Designing an antibody Fv against a Sulfuricurvum endonuclease

The target is an endonuclease from Sulfuricurvum, possibly a single domain of it: MKSSEKAYTLYILKCSDDTYYTGIAVDIEKRLNEHNTSEKGAKYTRSRRPVILMYSETCTDKSTALKRELAIKRMKRAQKEALWTCG

The starting Fv, numbered sequentially along each chain, is: VH: EVQLVQSGAEVKKPGASVKVSCKASGYTFTDYPMHWVRQAPGQGLEWIGGISPKYGIPYYRRKFQGRVTMTADTSTSTVYMELSSLRSEDTAVYYCARLKIIPSRGSFFLDYWGQGTLVTVSS VL: DVQVTQSPSSLSASVGDRVTITCRSSQSLTNIFGYILLSWYLHKPGKAPQLLIYDVSNRASGVPDRFSGSGSGTDFTLTISSLQPEDFATYYCLQRYVGQRTFGQGTKVEIK

In silico complex, binder last:
């Protein structure tokens, strides 16, 4: 077990304009707070607050999380929605 | 009136497969995901997976990945769950349950359930 | 995946008693700006499960007002303010926050 590899959370947010935002973070609660309340949030979500967590999953390392993030960004809306409505 | 009617009880041998059906009525079938939950004797409820009937997109609990297949037939408003390579520990009552979604809240929960299907796996 | 653990695993109580069942998650479920996706179900032998509470504290349609839910963070409760004979059942919490949905192990409520 490689304790130096931190688990990453892949997450999907629903923005106030009914669009979805996908990201990764080590500390999902801190990151969600940043998205909703601080200048450290993403440009996309800062103009679309409040944002709501719809889906998350744990990835074993950053490389896996980035690959997963890219795969999710390529999904159609219905495929993304199935992650939390069916997963 | 929303109804979910499941197929009848099944008796199977280890290594076989079982396919349980869940026929929906009283609502727009394609608007609501369908989930499967089981309860083995003396055990609690265990989530198996869910499917979007509109798009045929399923997701399965990790422990069942590779052994479970969920499909939907929109022409008959029926969802199917097939569990393969059956073991004695797969003996359980299997339930389908409809997922209600409240989009404005990002909220979803299992509001209507089928009557259950007993699957018995014995030699 | 987030795990949820219920306590107690079983209890016995008299008609009219106040009963409290706890669901504890392995990770905090609180989102400052989102809803907590924790629901409670009632299950009697030979019958289908029945939704009682969704989003921590909202009663489902037709559920008597003696049932209430509360909680935040890692700790959530289902309360039955005045236990009735028909409330003999096993109660389950269900969460969906990180990873896939998971049920608690259940709490069996027996009427003395």
């Amino acid at each position: 077990m490689k304790s130096s590899e931190k688990a990453y959370t892949l997450y999907i947010l629903k923005c106030s304009d009914d669009t979805y935002y996908t990201g990764i973070a080590v500390d999902i609660e801190k990151r969600l707070n940043e998205h909703n309340t601080s200048e450290k949030g993403a440009k996309y979500t800062r103009s679309r607050r409040p944002v709501i967590l719809m889906y998350s999953e744990t990835c074993t390392d950053k490389s896996t999380a980035l690959k997963r993030e890219l795969a999710i960004k390529r999904m159609k809306r219905a495929q993304k929605e199935a992650l939390w409505t069916c997963g | 009136e929303v109804q979910l009617v499941q197929s009848g009880a099944e008796v199977k041998k280890p290594g076989a497969s079982v396919k349980v059906s869940c026929k929906a009525s009283g609502y727009t079938f394609t608007d609501y995901p369908m989930h499967w939950v089981r309860q083995a004797p003396g055990q609690g409820l265990e989530w198996i997976g869910g499917i979007s009937p509109k798009y045929g997109i399923p997701y399965y609990r990790r422990k069942f990945q590779g052994r479970v297949t969920m499909t939907a037939d929109t022409s008959t408003s029926t969802v199917y769950m097939e569990l393969s390579s059956l073991r004695s520990e797969d003996t359980a009552v299997y339930y389908c349950a409809r997922l209600k979604i409240i989009p404005s809240r990002g909220s979803f929960f299992l509001d209507y359930w089928g009557q259950g299907t007993l699957v018995t796996v014995s030699s | 995946d987030v795990q949820v653990t219920q306590s107690p695993s079983s209890l016995s109580a008299s008609v009219g008693d106040r009963v409290t069942i706890t669901c504890r998650s392995s990770q905090s479920l609180t989102n400052i700006f989102g809803y907590i996706l924790l629901s409670w179900y009632l299950h009697k032998p030979g019958k289908a499960p029945q939704l009682l509470i969704y989003d921590v504290s909202n009663r489902a349609s037709g559920v008597p007002d003696r049932f209430s839910g509360s909680g935040s963070g890692t700790d959530f409760t289902l309360t039955i303010s005045s236990l009735q004979p028909e409330d003999f059942a096993t109660y389950y919490c269900l969460q969906r926050y990180v990873g896939q949905r998971t049920f608690g192990q259940g709490t069996k409520v027996e009427i003395k």

Every structure and outcome here is a computed prediction, not a laboratory measurement.

What happens when the starting design takes heavy I57L + light S28N + light Y97V?

Result: The modelled interaction gets weaker, and the start remains the working design. Light Y97 rests against target L53 and hydrogen-bonds through its backbone to target S56. Valine does neither, and the nearby backbone bond from light G99 to S56 also goes. Heavy L57 keeps the contacts with target Q79 and A82, while light N28 gives up only a faint touch on target E29. The loosened hold on S56 is the likeliest cause.

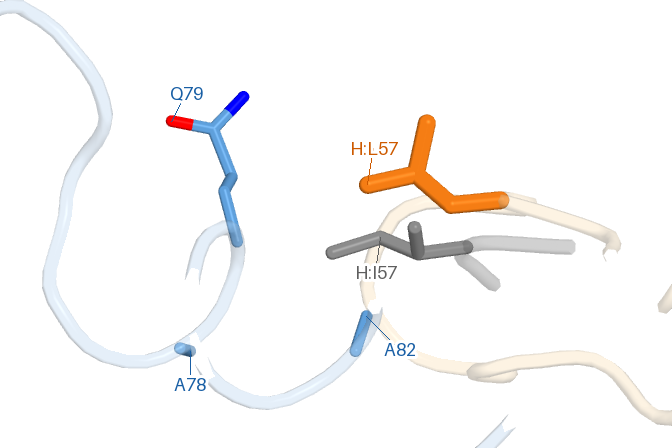
Heavy I57L, with the old side chain in gray, the new one in orange, and target A78, Q79 and A82 in blue. These views use one predicted model apiece and draw its polar contacts as dashes; the text counts only contacts that most of the models share.

How does heavy G106P + light G34A + light Y97N fare?

Result: This variant is expected to be a stronger binder and becomes the working design. Glycines that only skim the target give way to small nonpolar side chains: heavy P106 meets target I52 and M54, and light A34 meets target L53. Light N97 loses the tyrosine's contact with L53 but keeps the backbone bond to target S56. Better coverage of this hydrophobic strand plausibly outweighs a lost bond between heavy P103 and target K14, though no mutation is tested alone.

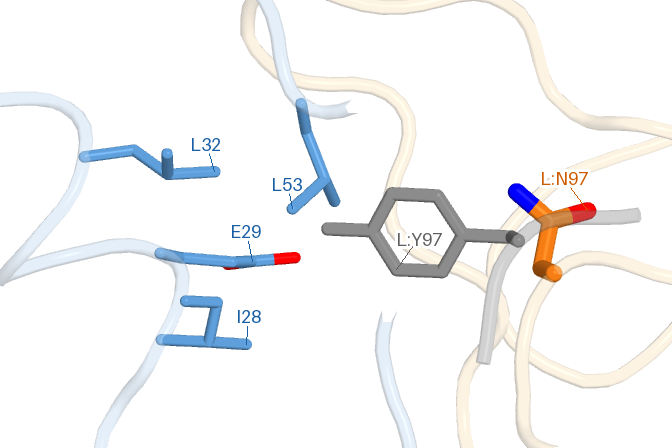
Light Y97N, shown with target I28, E29, L32 and L53.

What does heavy I57Q + light T30K do?

Result: Predicted binding weakens, so neither mutation is kept. Heavy I57 lies along a target helix at A78, Q79 and A82, whereas glutamine only grazes target A82 and C86. Light K30 loses a marginal contact with target E29, despite their opposite charges. The helix probably suits a nonpolar partner better than an amide.

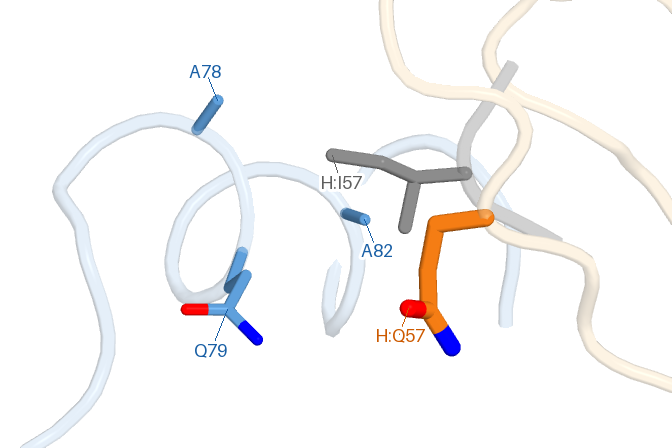
Heavy I57Q beside target A78, Q79 and A82.

How does heavy H35G + light Q27S + light F33Y compare with the working design?

Result: It is expected to be a weaker binder and is set aside. Heavy H35 hydrogen-bonds to the backbone of target T85 and touches C86, while light Q27 hydrogen-bonds to target T58. The shorter replacements lose all of this. Light Y33 keeps its contacts with target L32 and N36, reaches P50 and forms a backbone bond with L53, but these gains apparently cannot cover the losses.

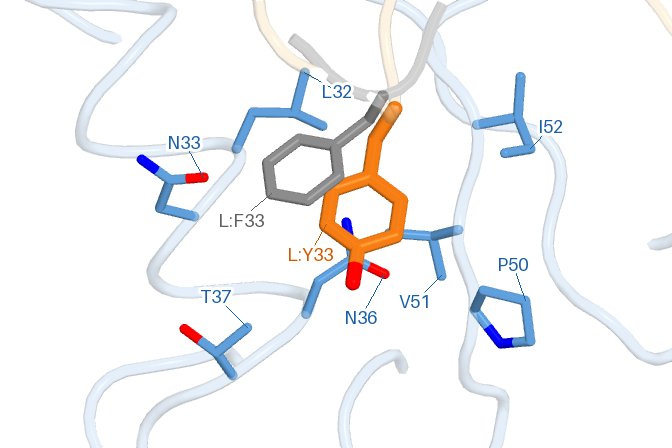
Light F33Y among target L32, N33, N36 and P50.

What follows from heavy S52L + light R96W?

Result: The modelled interaction gets much weaker, and the variant is dropped. Light W96 retains arginine's hydrogen bond to the target W84 backbone, but trades contacts with target Y55 and W84 for T85. Heavy L52 reaches target A82, where serine only brushed C86. Meanwhile heavy G50 loses its backbone bond to target C86, and heavy I57 leaves target A78 and A82. Added bulk at either site may push neighbors out of position.

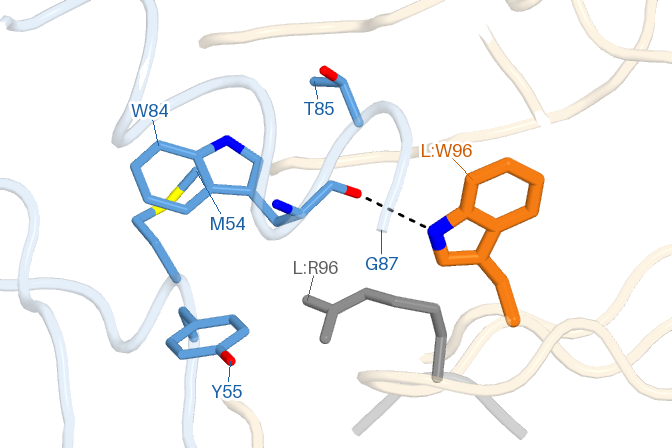
Light R96W with target M54, Y55, W84, T85 and G87.

What is the effect of heavy G50I + light I32Y?

Result: A far weaker binder is expected, so the working design stays. Beforehand, heavy G50 bonds backbone to backbone with target C86, and light I32 touches target E29. The variant cannot be placed reliably on the target, leaving its contacts unknown. A branched side chain at heavy 50 may block the close approach that glycine allows, although the tyrosine could also contribute.

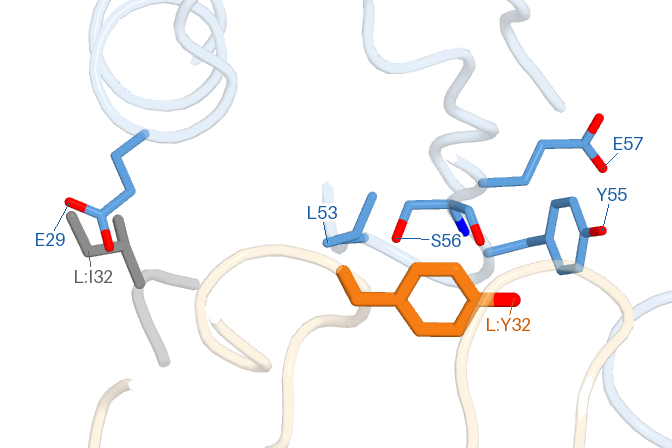
Light I32Y, overlaid on the earlier design's pose, with target E29, L53, Y55 and S56.

Does heavy F108Y + light F33L + light V56A change the prediction?

Result: The modelled interaction is about as strong as before, and the mutations are not adopted. Heavy Y108 keeps the ring's contact with target W84, adds a hydrogen bond to it and reaches T85. Light residue 33 shifts from target L32 and N36 to L53, and light 56 has no lasting contact in either form. The gains and losses may simply cancel.

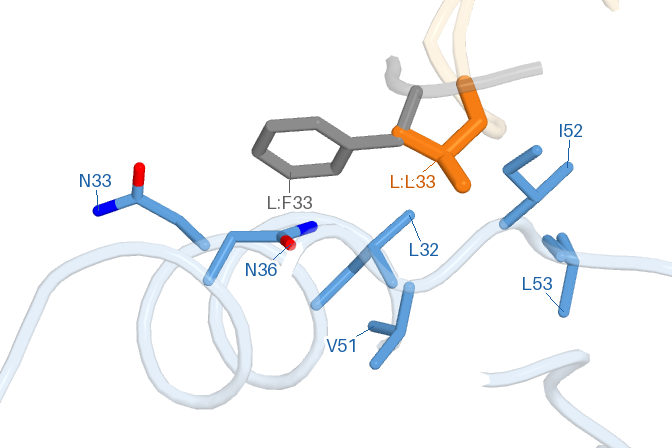
Light F33L near target L32, N36 and L53.

Where does light A34Y + light R101V lead?

Result: Modelled binding gets weaker, and the pair is discarded. Light R101 hydrogen-bonds to the backbone of target W84 and G87, at the end of the target chain. Valine has no side-chain donor and only just reaches G87. Light Y34 also loses alanine's contact with target L53. Light R96 picks up a bond to G87, but that appears insufficient.

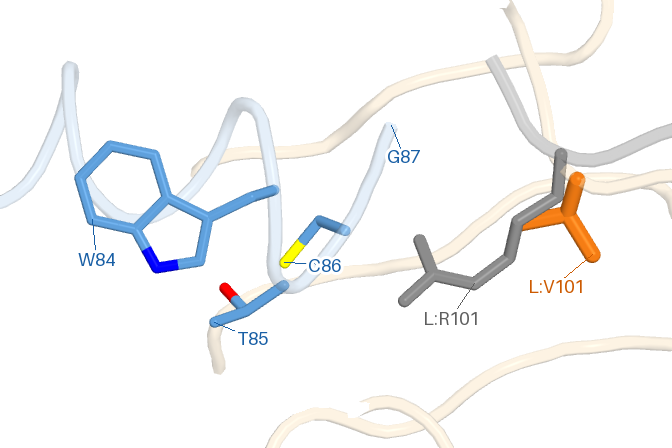
Light R101V beside target W84, T85, C86 and G87.

What comes of heavy P106G + heavy F108K?

Result: The variant is expected to be a much weaker binder and goes no further. In the working design, heavy P106 covers target I52 and M54, and heavy F108 leans on target W84. No dependable arrangement of the complex emerges after the change. Removing the proline ring while putting a charge beside tryptophan plausibly undoes this hydrophobic patch.

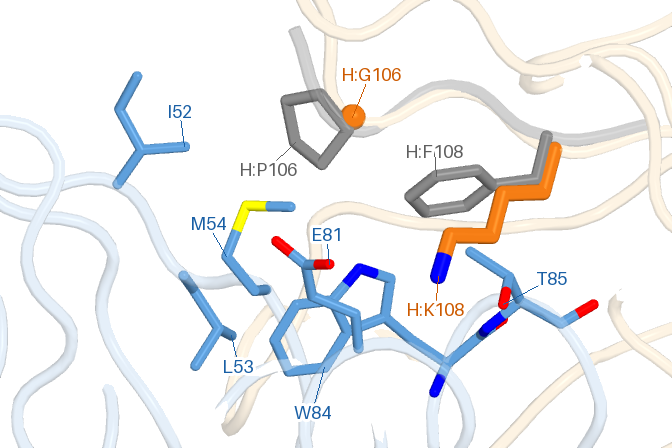
Heavy P106G + heavy F108K, overlaid on the earlier design's pose, with target I52, M54, W84 and T85.

How does the design respond to light F33I + light L37R?

Result: The modelled interaction gets stronger, and both mutations enter the working design. Light I33 preserves phenylalanine's contacts with target L32 and N36. Light L37 has no stable contact, but the longer arginine donates a hydrogen bond to the backbone of target L53. Heavy F108 also gains target M54, while some other heavy-chain contacts lapse. The new bond is an appealing explanation, though the mutations' effects cannot be separated.

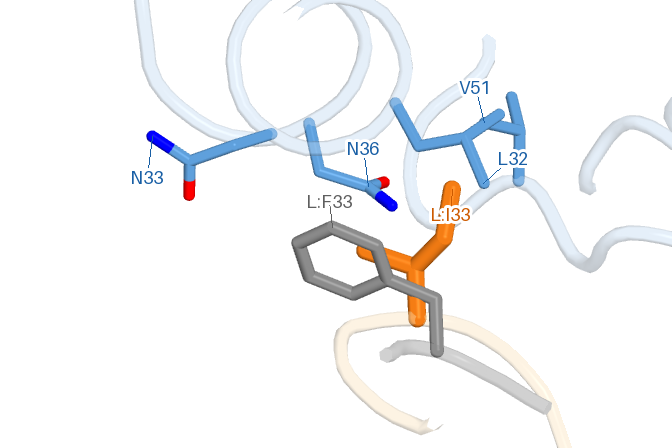
Light F33I with target L32, N33, N36 and V51.

What happens with light I32K + light Q100N?

Result: A weaker binder is predicted, leaving the working design unchanged. Light Q100 sits against target G87, and asparagine, one methylene shorter, hardly reaches it. Light residue 32 only skims target E29 and N33, whether isoleucine or lysine. The shortened reach at light 100 is the visible difference and may account for the drop.

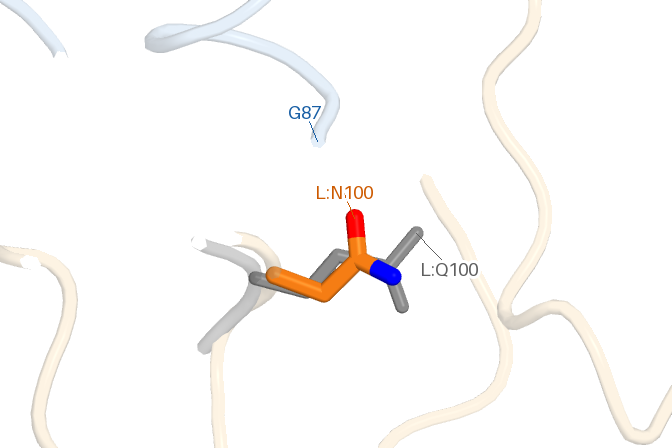
Light Q100N next to target G87.

How does heavy S52N + heavy I101V + light V98P turn out?

Result: The modelled interaction weakens, and none of these is carried forward. Light P98 settles against target Y55, replacing valine's glancing contacts with target S56 to T58. Heavy residue 52 stays at the margin, and heavy V101 loses a faint touch on target T85. The cost may be indirect, since heavy P33, Y59 and F108 lose contact with target C86, A82 and M54, respectively.

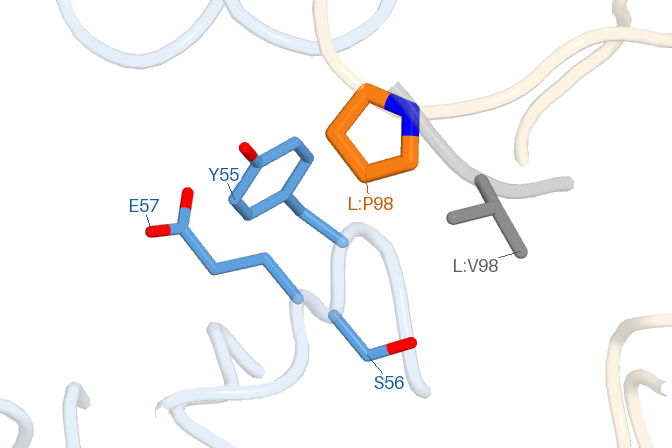
Light V98P, with the old binder overlaid on the new pose, beside target Y55, S56 and E57.

What does heavy G50P + light T30V bring?

Result: Expected binding is far weaker, and the variant is rejected. The working design has light T30 against target L32 and heavy G50 bonded to the target C86 backbone, but the variant's position on the target is too uncertain to compare. Proline restricts the backbone and lacks an amide hydrogen. Together with the G50I variant, this suggests a need for glycine, although each carries another mutation.

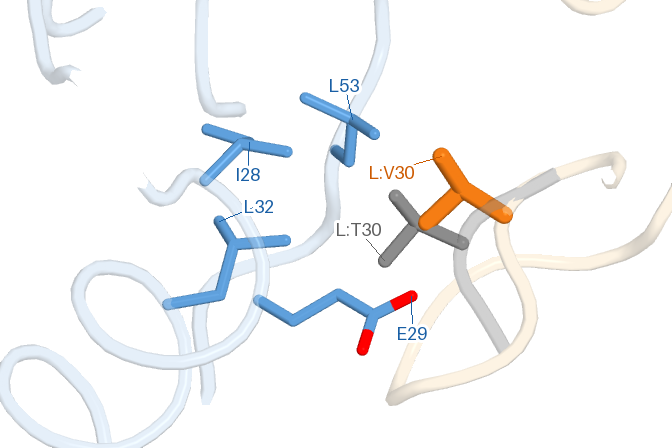
Light T30V with target I28, E29, L32 and L53.

What is the outcome of light R37Y + light R96L?

Result: The modelled interaction gets much weaker, so both arginines stay. Light R37 and R96 hydrogen-bond to the backbone of target L53 and M54, respectively, and R96 also lies against target W84. Neither replacement holds a contact, and bonds from other binder residues to target S56, T58 and C86 disappear too. The arginines seem to anchor the light chain along the target strand.

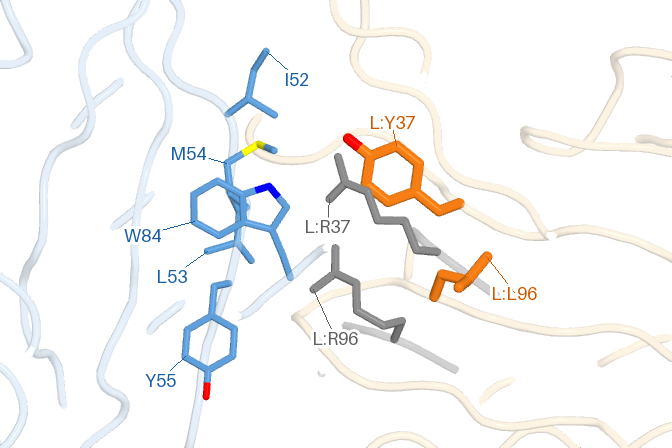
Light R37Y + light R96L with target L53, M54, Y55 and W84.

How does heavy L99F + heavy P106A + heavy F108I perform?

Result: This variant is expected to be a weaker binder and is not kept. Heavy residues 99 and 106 still touch target T85 and M54, respectively. Heavy F108, however, spans target M54, W84 and T85, whereas isoleucine here merely grazes W84. Reduced hydrophobic coverage may be responsible, but it could arise from the combination rather than from F108I alone.

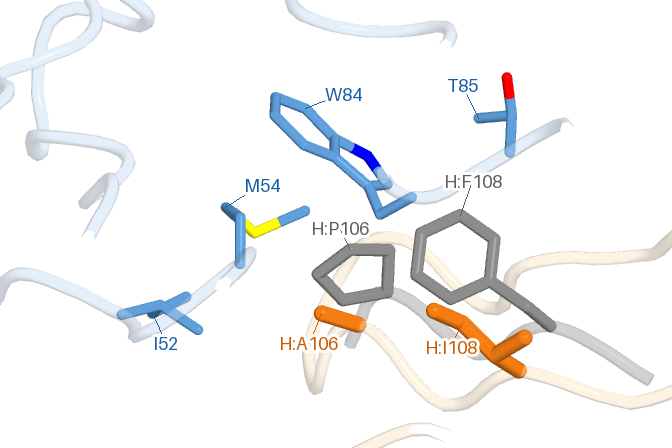
Heavy P106A + heavy F108I near target I52, M54, W84 and T85.

What do light I32P + light R101W do together?

Result: Predicted binding becomes much weaker, and the working design stands. Light W101 keeps a hydrogen bond to target G87, but loses arginine's bond to the target W84 backbone and its backbone pairing with G87. Nearby, light Q100 leaves G87 and light R96 loses its bond to target M54. Light P32 meets target E29 more closely than isoleucine does. The bulky indole probably fits poorly around the target's chain end, though a cost from proline is not excluded.

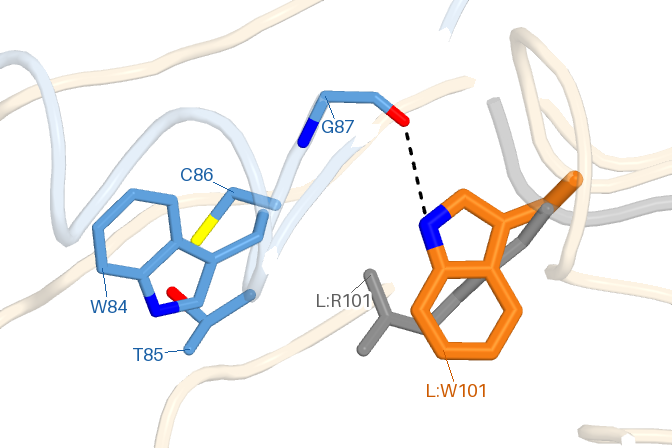
Light R101W beside target W84, T85, C86 and G87.

What about heavy I51T + heavy P103Y + heavy F108I?

Result: Expected binding is essentially unchanged, and the working design is retained. Heavy residues 51 and 103 remain on the fringes of target C86 and K14. Heavy I108 gives up target M54 and T85 but this time stays against W84, while heavy P106 regains target I52. Isoleucine thus seems tolerable at heavy 108, suggesting that L99F or P106A contributes to the earlier drop.

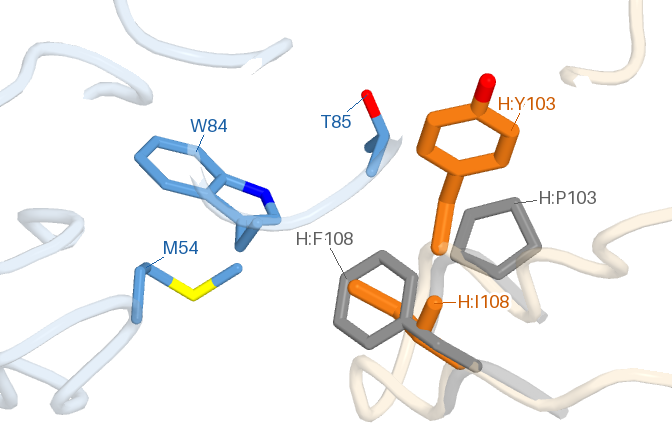
Heavy P103Y + heavy F108I with target M54, W84 and T85.

How does light N31K + light L38F compare?

Result: The modelled interaction gets stronger, and this variant becomes the working design. Light N31 has no persistent contact, whereas K31 hydrogen-bonds through its backbone to target E29. Lysine's charge may also suit that glutamate, although no salt bridge is seen. Light residue 38 stays off the target in both forms, so the contacts do not explain any part it plays.

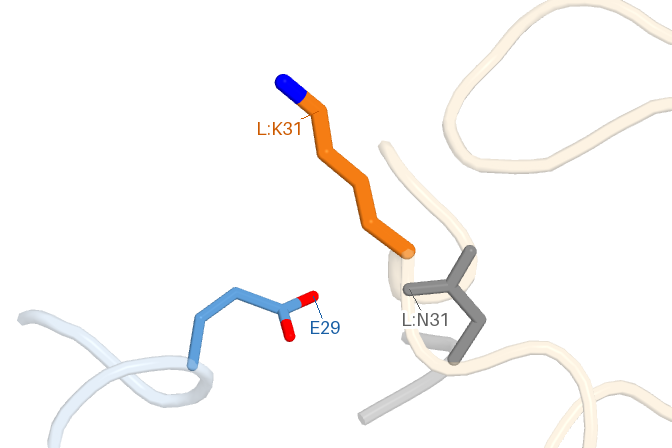
Light N31K beside target E29.

That variant is the best overall. It carries heavy G106P + light N31K + light F33I + light G34A + light L37R + light L38F + light Y97N, has a confidently predicted interface, and is expected to be a much stronger binder than the start. Its sequence is: VH: EVQLVQSGAEVKKPGASVKVSCKASGYTFTDYPMHWVRQAPGQGLEWIGGISPKYGIPYYRRKFQGRVTMTADTSTSTVYMELSSLRSEDTAVYYCARLKIIPSRPSFFLDYWGQGTLVTVSS VL: DVQVTQSPSSLSASVGDRVTITCRSSQSLTKIIAYIRFSWYLHKPGKAPQLLIYDVSNRASGVPDRFSGSGSGTDFTLTISSLQPEDFATYYCLQRNVGQRTFGQGTKVEIK

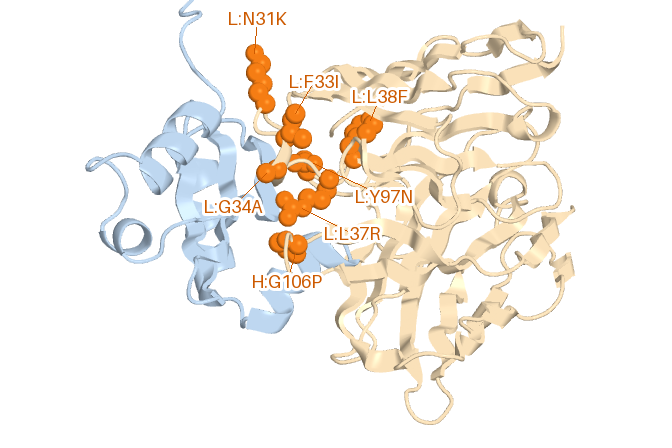
The whole final complex, with the target in pale blue, the binder in pale orange and side chains that differ from the start as orange spheres.

The predictions favor a binder that hydrogen-bonds to this target's backbone in two regions. At the chain end, target W84 to G87, they favor histidine at heavy 35, glycine at heavy 50 and arginine at light 101, with glutamine at light 100 long enough to rest on G87. Along target L53 to T58, they favor arginines at light 37 and 96, glutamine at light 27, and a loop shape that lets light N97 and G99 pair with the S56 backbone.

Around these bonds, the predictions favor nonpolar coverage: proline at heavy 106 on target M54, an aromatic or other sizable hydrophobic residue at heavy 108 on target W84, and heavy I57 and Y59 on the helix around target A82. Light K31 engages target E29, and light Y35, never mutated, contacts target L32, I52 and L53 while hydrogen-bonding to target N36 and V51.

The predictions argue against replacing heavy G50 or the anchoring arginines, shortening side chains that reach the target's chain end, and placing glutamine at heavy 57 or lysine at heavy 108. Because every variant combines mutations, each of these single-position preferences remains an inference.